Q: The target is a bacterial rhodanese-like domain-containing protein: MQTLTAEQLRRVIEGPQRVPVINVLDQDSYEQKHIPESVSVPLSEPNFVDQVDEQVSNCTDPVVVYCASSSCDASERAAEKLERAGFTGVRDFEAGVEGWAEAGYRLEGEGESRPN

The starting nanobody, numbered sequentially along its chain, is: QVQLVESGGGSVQAGGSLRLSCAASGSNFSTLFLGWYRQAPGKQRELVAAINTLGRPSYADFVKGRFTISRDNAKNTVYLQMNSLKPEDTAVYYCKALDVSRTYSDENDDYWGQGTQVTVSS

The two are predicted to dock like this:
């Protein structure tokens, strides 16, 4: 499984190619704060793999998953489940919401309820 | 537990066609995310095609256009239609299922078939 740093993720988000960035925490956690332009797909949902599949054109496309912090294992579990389903372009942003903020990047939440 | 049985493998001349079948039992087929993988001698196992629970397919770049994955929920069966076969397609082909109704994957929730040999001669 591949990982990426906050700087690498920023370049992905600001880059020309659309790459889905998936927050795997519950919906309430996403609504409180999340990485800009990311979407909520909770790992706890029974149809998690199908919902991620709807975010990509093909299961070989790049996709990023993240959760709260480096001590949160939900994004690693999500990435492993996607890889077992045949996704080949999955990367795990292990540092999560906390690592994004520690890198000095802005978070969104409260009044941001829709992916762009 | 999900059990997977592949069939339809065999030998064919280059340019020919084969249809692989994989019958699943032991679980609710409608919650299975399904795929075909292959392994040639001396190579790592690689994804060929996948199909989600709603029938939406995905393909590895090397096979797109020549192969078609499909599922028949009434027959609990996933298929791989392989056309325009090349000697490079010679491999053991495996059916794989992932039960997406499981919330976390602390347990093995994916299942493999025994594999079926496909041999393409020039």
């Amino acid at each position: 499984m591949q990982t990426l740093t906050a700087e690498q993720l920023r370049r992905v988000i600001e880059g020309p190619q659309r790459v889905p960035v998936i927050n795997v925490l519950d919906q309430d956690s996403y609504e409180q704060k999340h990485i800009p332009e990311s979407v909520s797909v909770p790992l706890s949902e029974p149809n998690f793999v199908d919902q991620v599949d709807e975010q990509v054109s093909n299961c070989t496309d790049p996709v990023v998953v993240y959760c709260a912090s480096s001590s949160c294992d939900a994004s690693e579990r999500a990435a492993e489940k996607l890889e077992r389903a045949g996704f080949t372009g999955v990367r795990d942003f292990e540092a999560g919401v906390e690592g994004w903020a520690e890198a000095g990047y802005r978070l969104e939440g409260e009044g941001e309820s829709r992916p762009n | 537990q999900v059990q997977l049985v592949e069939s339809g493998g065999g030998s064919v001349q280059a340019g020919g066609s084969l249809r692989l079948s994989c019958a699943a039992s032991g679980s609710n087929f409608s919650t299975l995310f399904l795929g075909w993988y292959r392994q040639a001698p001396g190579k790592q196992r690689e994804l060929v095609a996948a199909i989600n629970t709603l029938g939406r397919p995905s393909y590895a770049d090397f096979v797109k256009g020549r192969f078609t994955i499909s599922r028949d929920n009434a027959k609990n069966t996933v298929y791989l239609q392989m056309n325009s076969l090349k000697p490079e397609d010679t491999a053991v082909y495996y059916c794989k299922a992932l039960d997406v109704s499981r919330t976390y994957s602390d347990e093995n929730d994916d299942y493999w078939g025994q594999g079926t040999q496909v041999t393409v001669s020039s």

A: Every structure and binding outcome here is predicted by computer rather than measured.

Q: What do Y104A and E107P, both in the binder's CDR3, do?

A: The modelled interaction is about unchanged, so the starting design remains the baseline. Y104 rests against target L43 and R77, while alanine keeps only L43, suggesting the ring is dispensable. Neither residue at 107 makes a steady contact.

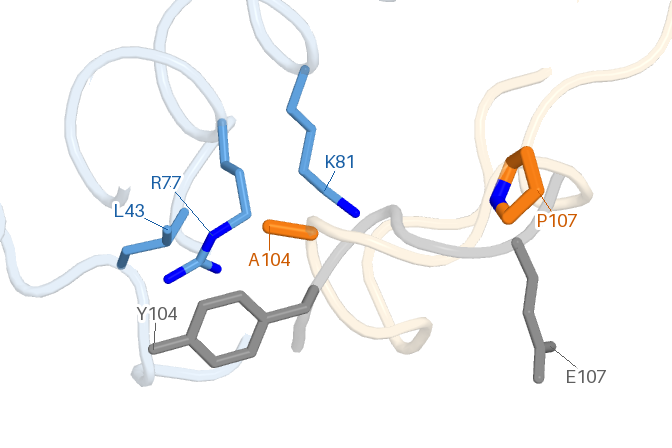
Y104A and E107P with target L43, R77 and K81, showing old side chains in gray, new ones in orange and target residues in blue. In every panel, a dashed line is a polar contact in that particular model; the discussion ignores those that don't recur across predictions.

Q: How about R56K in CDR2, with E107P?

A: The modelled interaction gets much stronger, and this becomes the baseline. Lysine keeps arginine's salt bridge to target D53 and hydrogen bonds to the D53 and V56 backbones, and adds one to the S57 backbone. Binder N52 gains a bond to target E54, though binder S58 and V100 each lose a contact. Lysine's compact charged tip may fit this backbone better, but the contribution of P107, still without steady contact, cannot be separated.

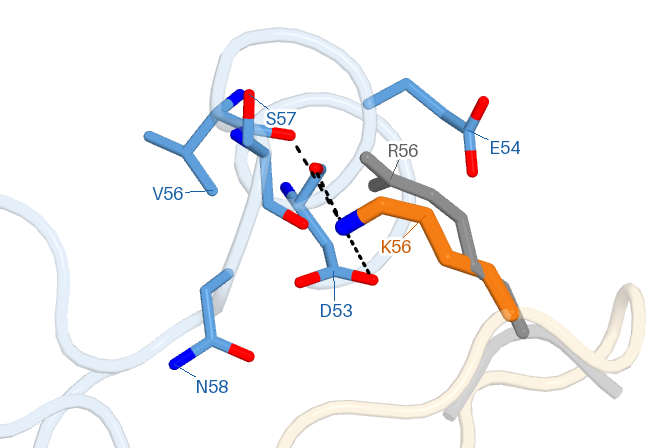
R56K with target D53, E54, V56, S57 and N58.

Q: And L34M in CDR1 with D110R in CDR3?

A: The modelled interaction holds roughly level, so neither is kept. Position 34 has no steady contact either way. R110 replaces a salt bridge to target R84 with packing between like charges, a cost that new contacts from binder F33, K56 and K96 may offset.

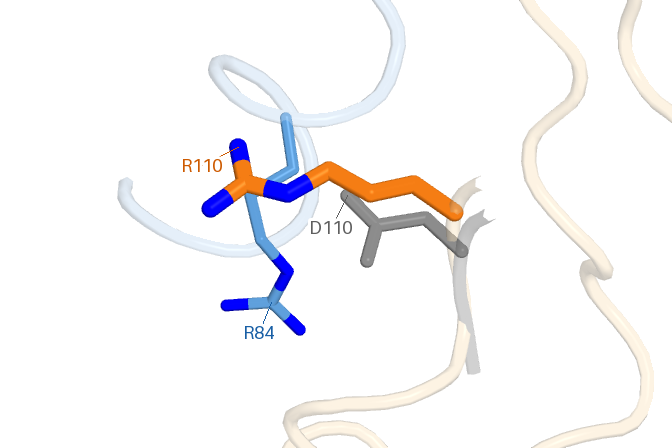
D110R with target R84.

Q: What comes of F33Y in CDR1 and L54R in CDR2?

A: The modelled interaction gets stronger, and both join the baseline. Tyrosine covers target V49, D53 and A85 as phenylalanine does. R54 only grazes target D50 and E54, much as leucine grazes E54, though its charge may suit these acids. Binder N52 and K56 gain packing against target D50 and D53, respectively. Neither mutation can be credited alone.

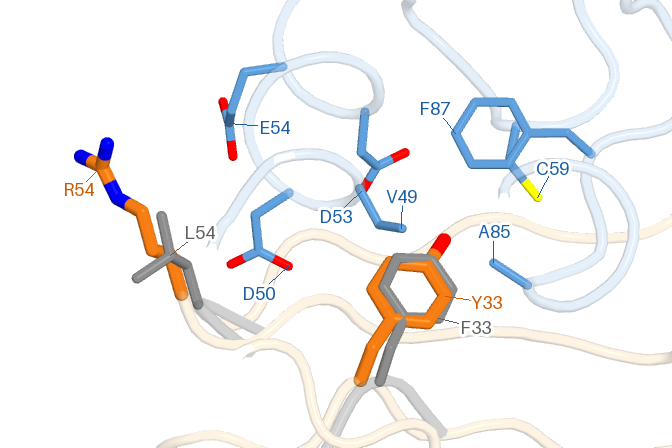
F33Y and L54R with target V49, D50, D53, E54, A85 and neighbours.

Q: What about Y33T with R102H in CDR3?

A: This makes the modelled interaction much weaker. Threonine hardly reaches the surface the ring covers, and binder N52, T53 and K56 lose contacts. Position 102 is peripheral with either residue, so the missing ring is the likelier cause.

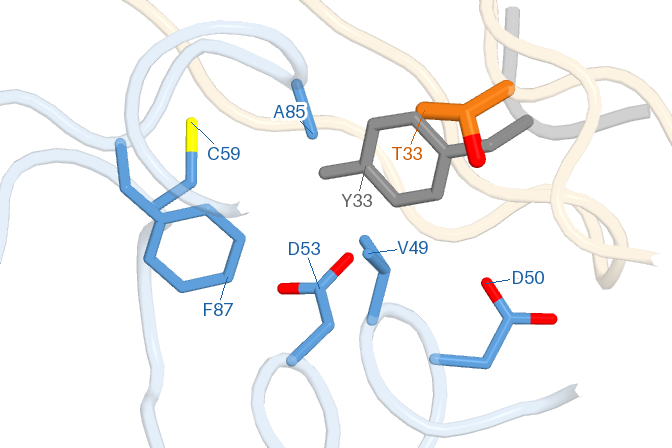
Y33T with target V49, D53 and A85.

Q: And Y33W with D109W in CDR3?

A: Again the modelled interaction is much weaker. W33 adds contacts with target C59, F87 and the A85 backbone, but W109 merely lies against target K81 and R84, where aspartate forms salt bridges. Extra packing apparently cannot replace charge pairing.

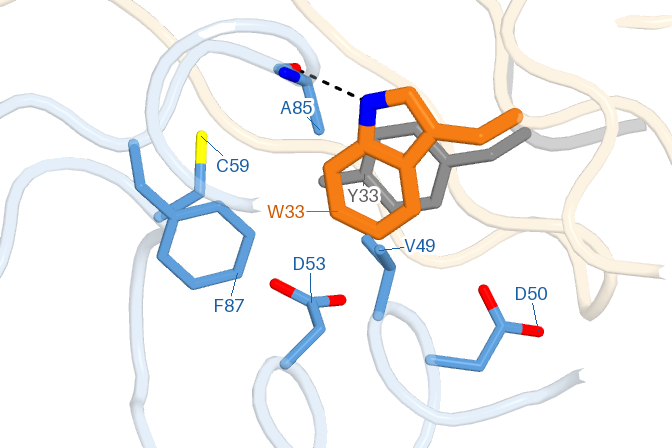
Y33W with target V49, D53, C59, A85 and F87.

Q: How do S101Y and P107W in CDR3 fare?

A: The modelled interaction weakens. Y101 settles against target P46 and N47, where serine only brushes P46, while W107 loses proline's faint touch on target R84. Binder D109 loses its salt bridge to target K81, perhaps because the loop shifts.

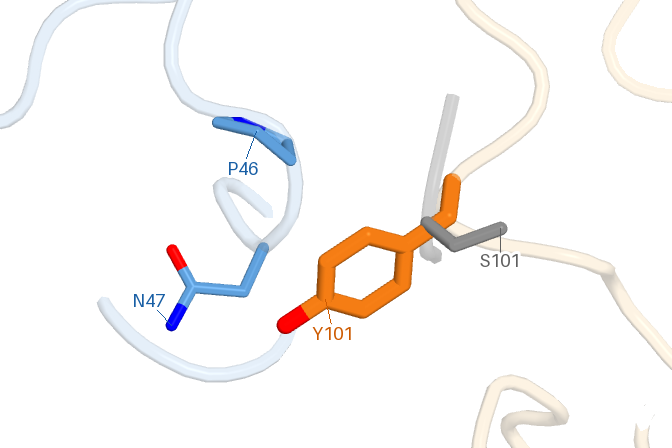
S101Y with target P46 and N47.

Q: What happens with N28T in CDR1 and Y104A?

A: The modelled interaction hardly changes, and the baseline stays. Position 28 makes no steady contact, and A104 trades a glancing contact with target K81 for packing on L43. Again this tyrosine seems dispensable.

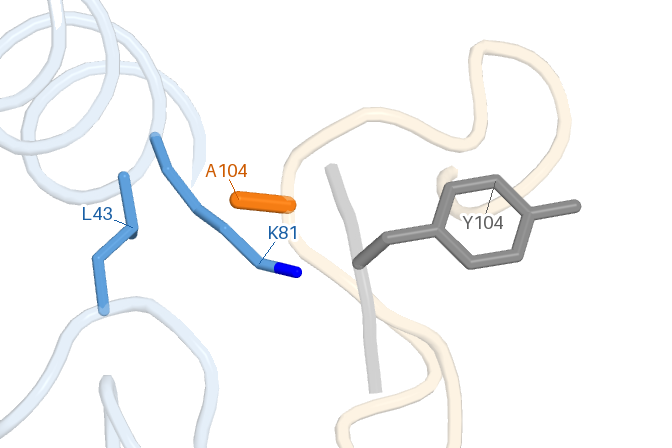
Y104A with target L43 and K81.

Q: And T31I in CDR1 with S101R?

A: The modelled interaction gets weaker. Neither residue at 31 engages the target, and R101 lies more fully against target P46 than serine does. The contacts do not explain the decline.

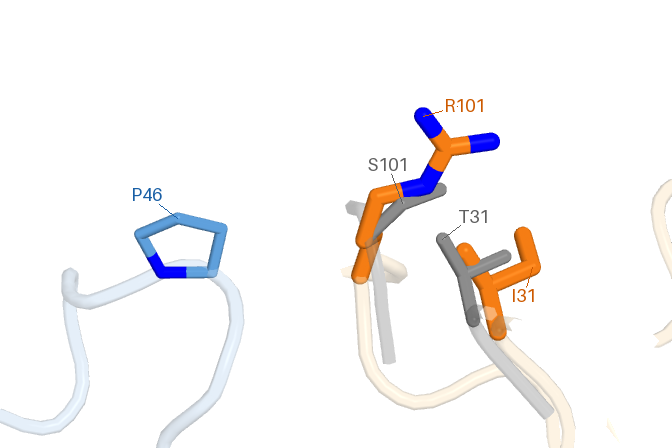
S101R and T31I with target P46.

Q: What do A50P and N52H in CDR2 do?

A: They leave the modelled interaction much weaker. Proline presses on target C59, which alanine only skims. Histidine bonds to the target's D50 backbone but gives up asparagine's hydrogen bonds to D53 and E54, and binder T53 and K56 lose contacts too. Either mutation could be distorting this polar network.

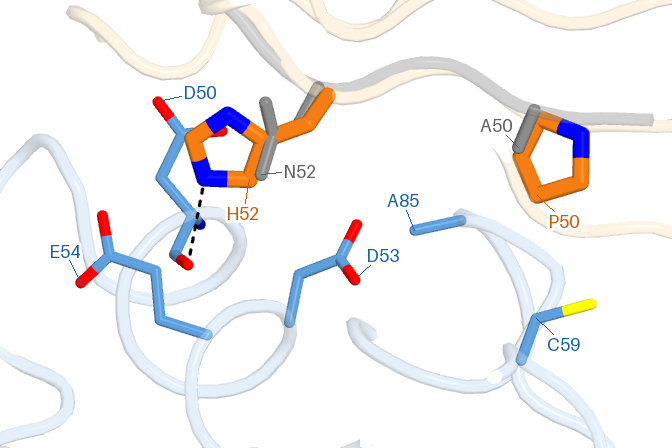
N52H and A50P with target D50, D53, E54, C59 and A85.

Q: How about K56R with D110R?

A: The modelled interaction is much weaker, and no reliable bound arrangement emerges, so new contacts cannot be read. The pair removes the lysine that bonds to the target backbone and the aspartate that pairs with target R84; losing both may be too much.

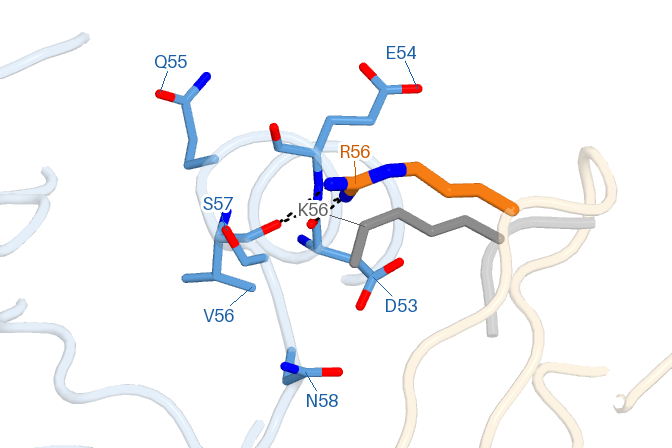
K56R with target D53, E54, V56, S57 and neighbours.

Q: And K56R with Y33F?

A: The modelled interaction weakens sharply. F33 covers the same residues as tyrosine. R56 keeps the salt bridge to target D53 but loses packing there and the bond to the S57 backbone, while binder N52 lets go of target E54. This suggests that charge alone is insufficient at 56, though Y33F may contribute.

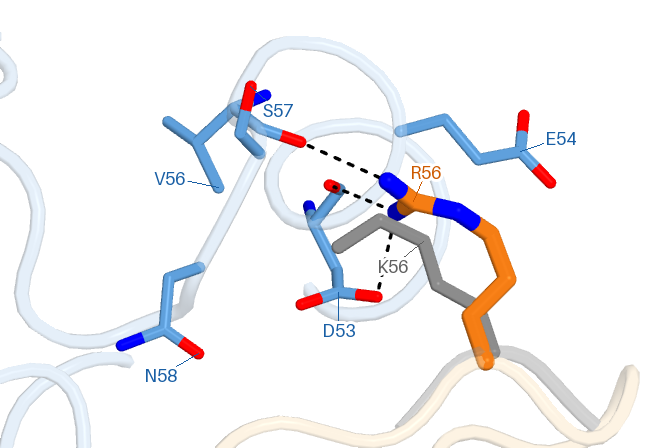
K56R with target D53, E54, V56 and S57.

Q: What follows from Y33L with T53S in CDR2?

A: A weaker modelled interaction. Leucine keeps target A85 but loses V49 and D53. Serine preserves threonine's hydrogen bonds to target D50 but, lacking the methyl group, loses the packing. Both losses may count, despite binder V100 now reaching D50.

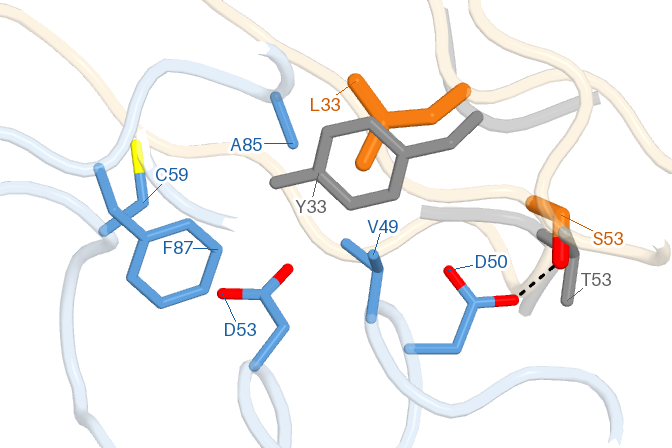
Y33L and T53S with target V49, D50, D53 and A85.

Q: And T53Q with D110R?

A: The modelled interaction gets much weaker. Glutamine loses threonine's side-chain hydrogen bond to target D50, and R110 puts positive charge beside target R84 in place of a salt bridge. Since an earlier design tolerates D110R, suspicion falls on the longer side chain at 53, or on the combination.

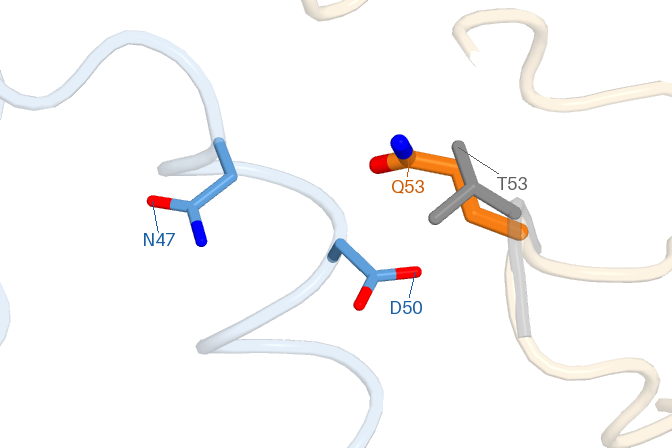
T53Q with target N47 and D50.

Q: What about Y33W with P107Y?

A: The modelled interaction is weaker. Tryptophan again extends to target C59 and F87 and bonds to the A85 backbone, while Y107 loses proline's light contact with target R84. The contacts give no clear reason; the larger ring may fit awkwardly, or proline may help shape CDR3.

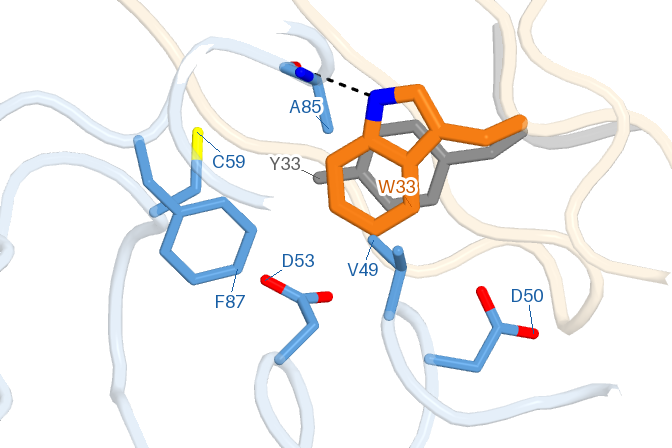
Y33W with target V49, D53, C59, A85 and F87.

Q: How do D106F and D109N in CDR3 turn out?

A: They weaken the modelled interaction. F106 loses aspartate's faint contact with target R84, and N109, similar to aspartate in shape but neutral, loses the salt bridges to target K81 and R84. Negative charge probably matters here.

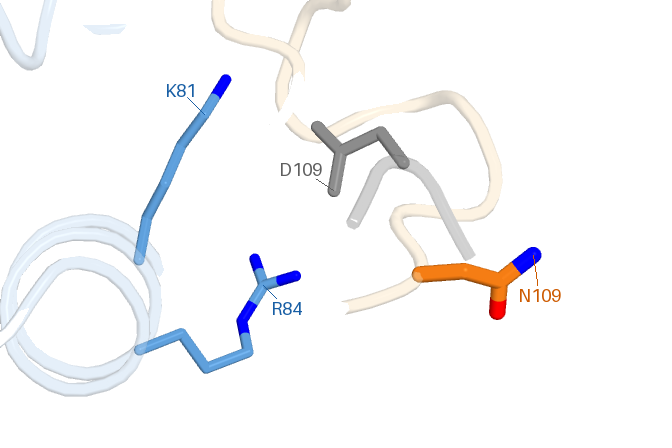
D109N with target K81 and R84.

Q: And N52R with T103I in CDR3?

A: The modelled interaction becomes much weaker, with no dependable placement of the binder. T103 only brushes target S44, whereas N52 bonds to target D53 and E54. Arginine may be too long for that spot, despite its complementary charge.

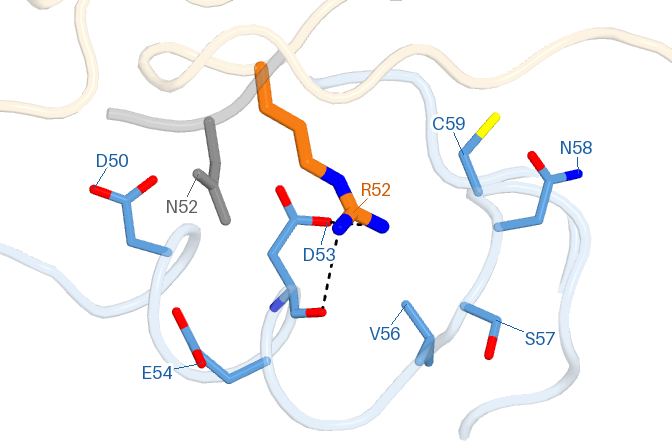
N52R with target D50, D53, E54 and neighbours.

Q: What does K56D do with S105A in CDR3?

A: The modelled interaction is far weaker. Short and negative, aspartate loses all of lysine's contacts, plausibly repelled by target D53, and binder N52 and T53 lose bonds as well. Position 105 has no steady contact either way.

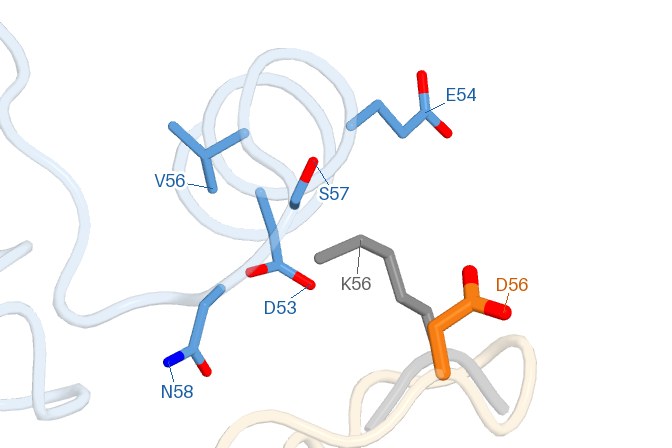
K56D with target D53, E54, V56 and S57.

Q: And Y33R with N52V?

A: These make the modelled interaction much weaker. R33 gains a salt bridge to target D53 and a bond to the A85 backbone, but of tyrosine's packing keeps only V49. Valine cannot make asparagine's hydrogen bonds, and binder T53 and K56 each lose one. The new salt bridge apparently cannot compensate.

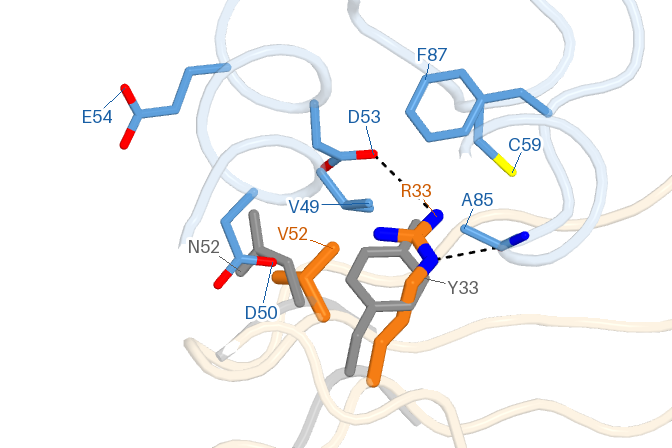
Y33R and N52V with target V49, D50, D53, E54 and A85.

Q: Which design is best overall?

A: The one carrying F33Y, L54R, R56K and E107P, whose modelled interaction is much stronger than the starting design's: QVQLVESGGGSVQAGGSLRLSCAASGSNFSTLYLGWYRQAPGKQRELVAAINTRGKPSYADFVKGRFTISRDNAKNTVYLQMNSLKPEDTAVYYCKALDVSRTYSDPNDDYWGQGTQVTVSS

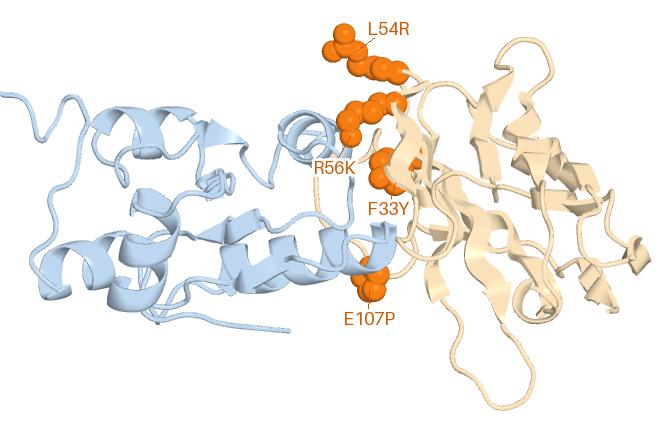
The final complex, with the target pale blue, the binder pale orange and side chains that differ from the start as orange spheres.

Q: What does this target want from a binder?

A: The predictions favor a precise polar fit between CDR2 and the target's acidic helix. That means asparagine at binder 52 bonding to target D53 and E54, threonine at 53 against target D50, and lysine at 56 pairing with D53 and the adjoining backbone. Binder S58 and Y59 continue the hydrogen bonding along target N58 and C59.

They also favor a single aromatic ring at binder 33, tyrosine in the best design, over target V49, D53 and A85. Aspartate at binder 109 suits target K81 and R84, with binder D110 in a supporting role.

Because the mutations come in pairs, individual effects remain inferences. Still, the predictions disfavor replacing binder N52, T53 or K56, losing or enlarging the ring at 33, removing the charge at 109, and adding bulk at 101 or 107, even where new contacts appear.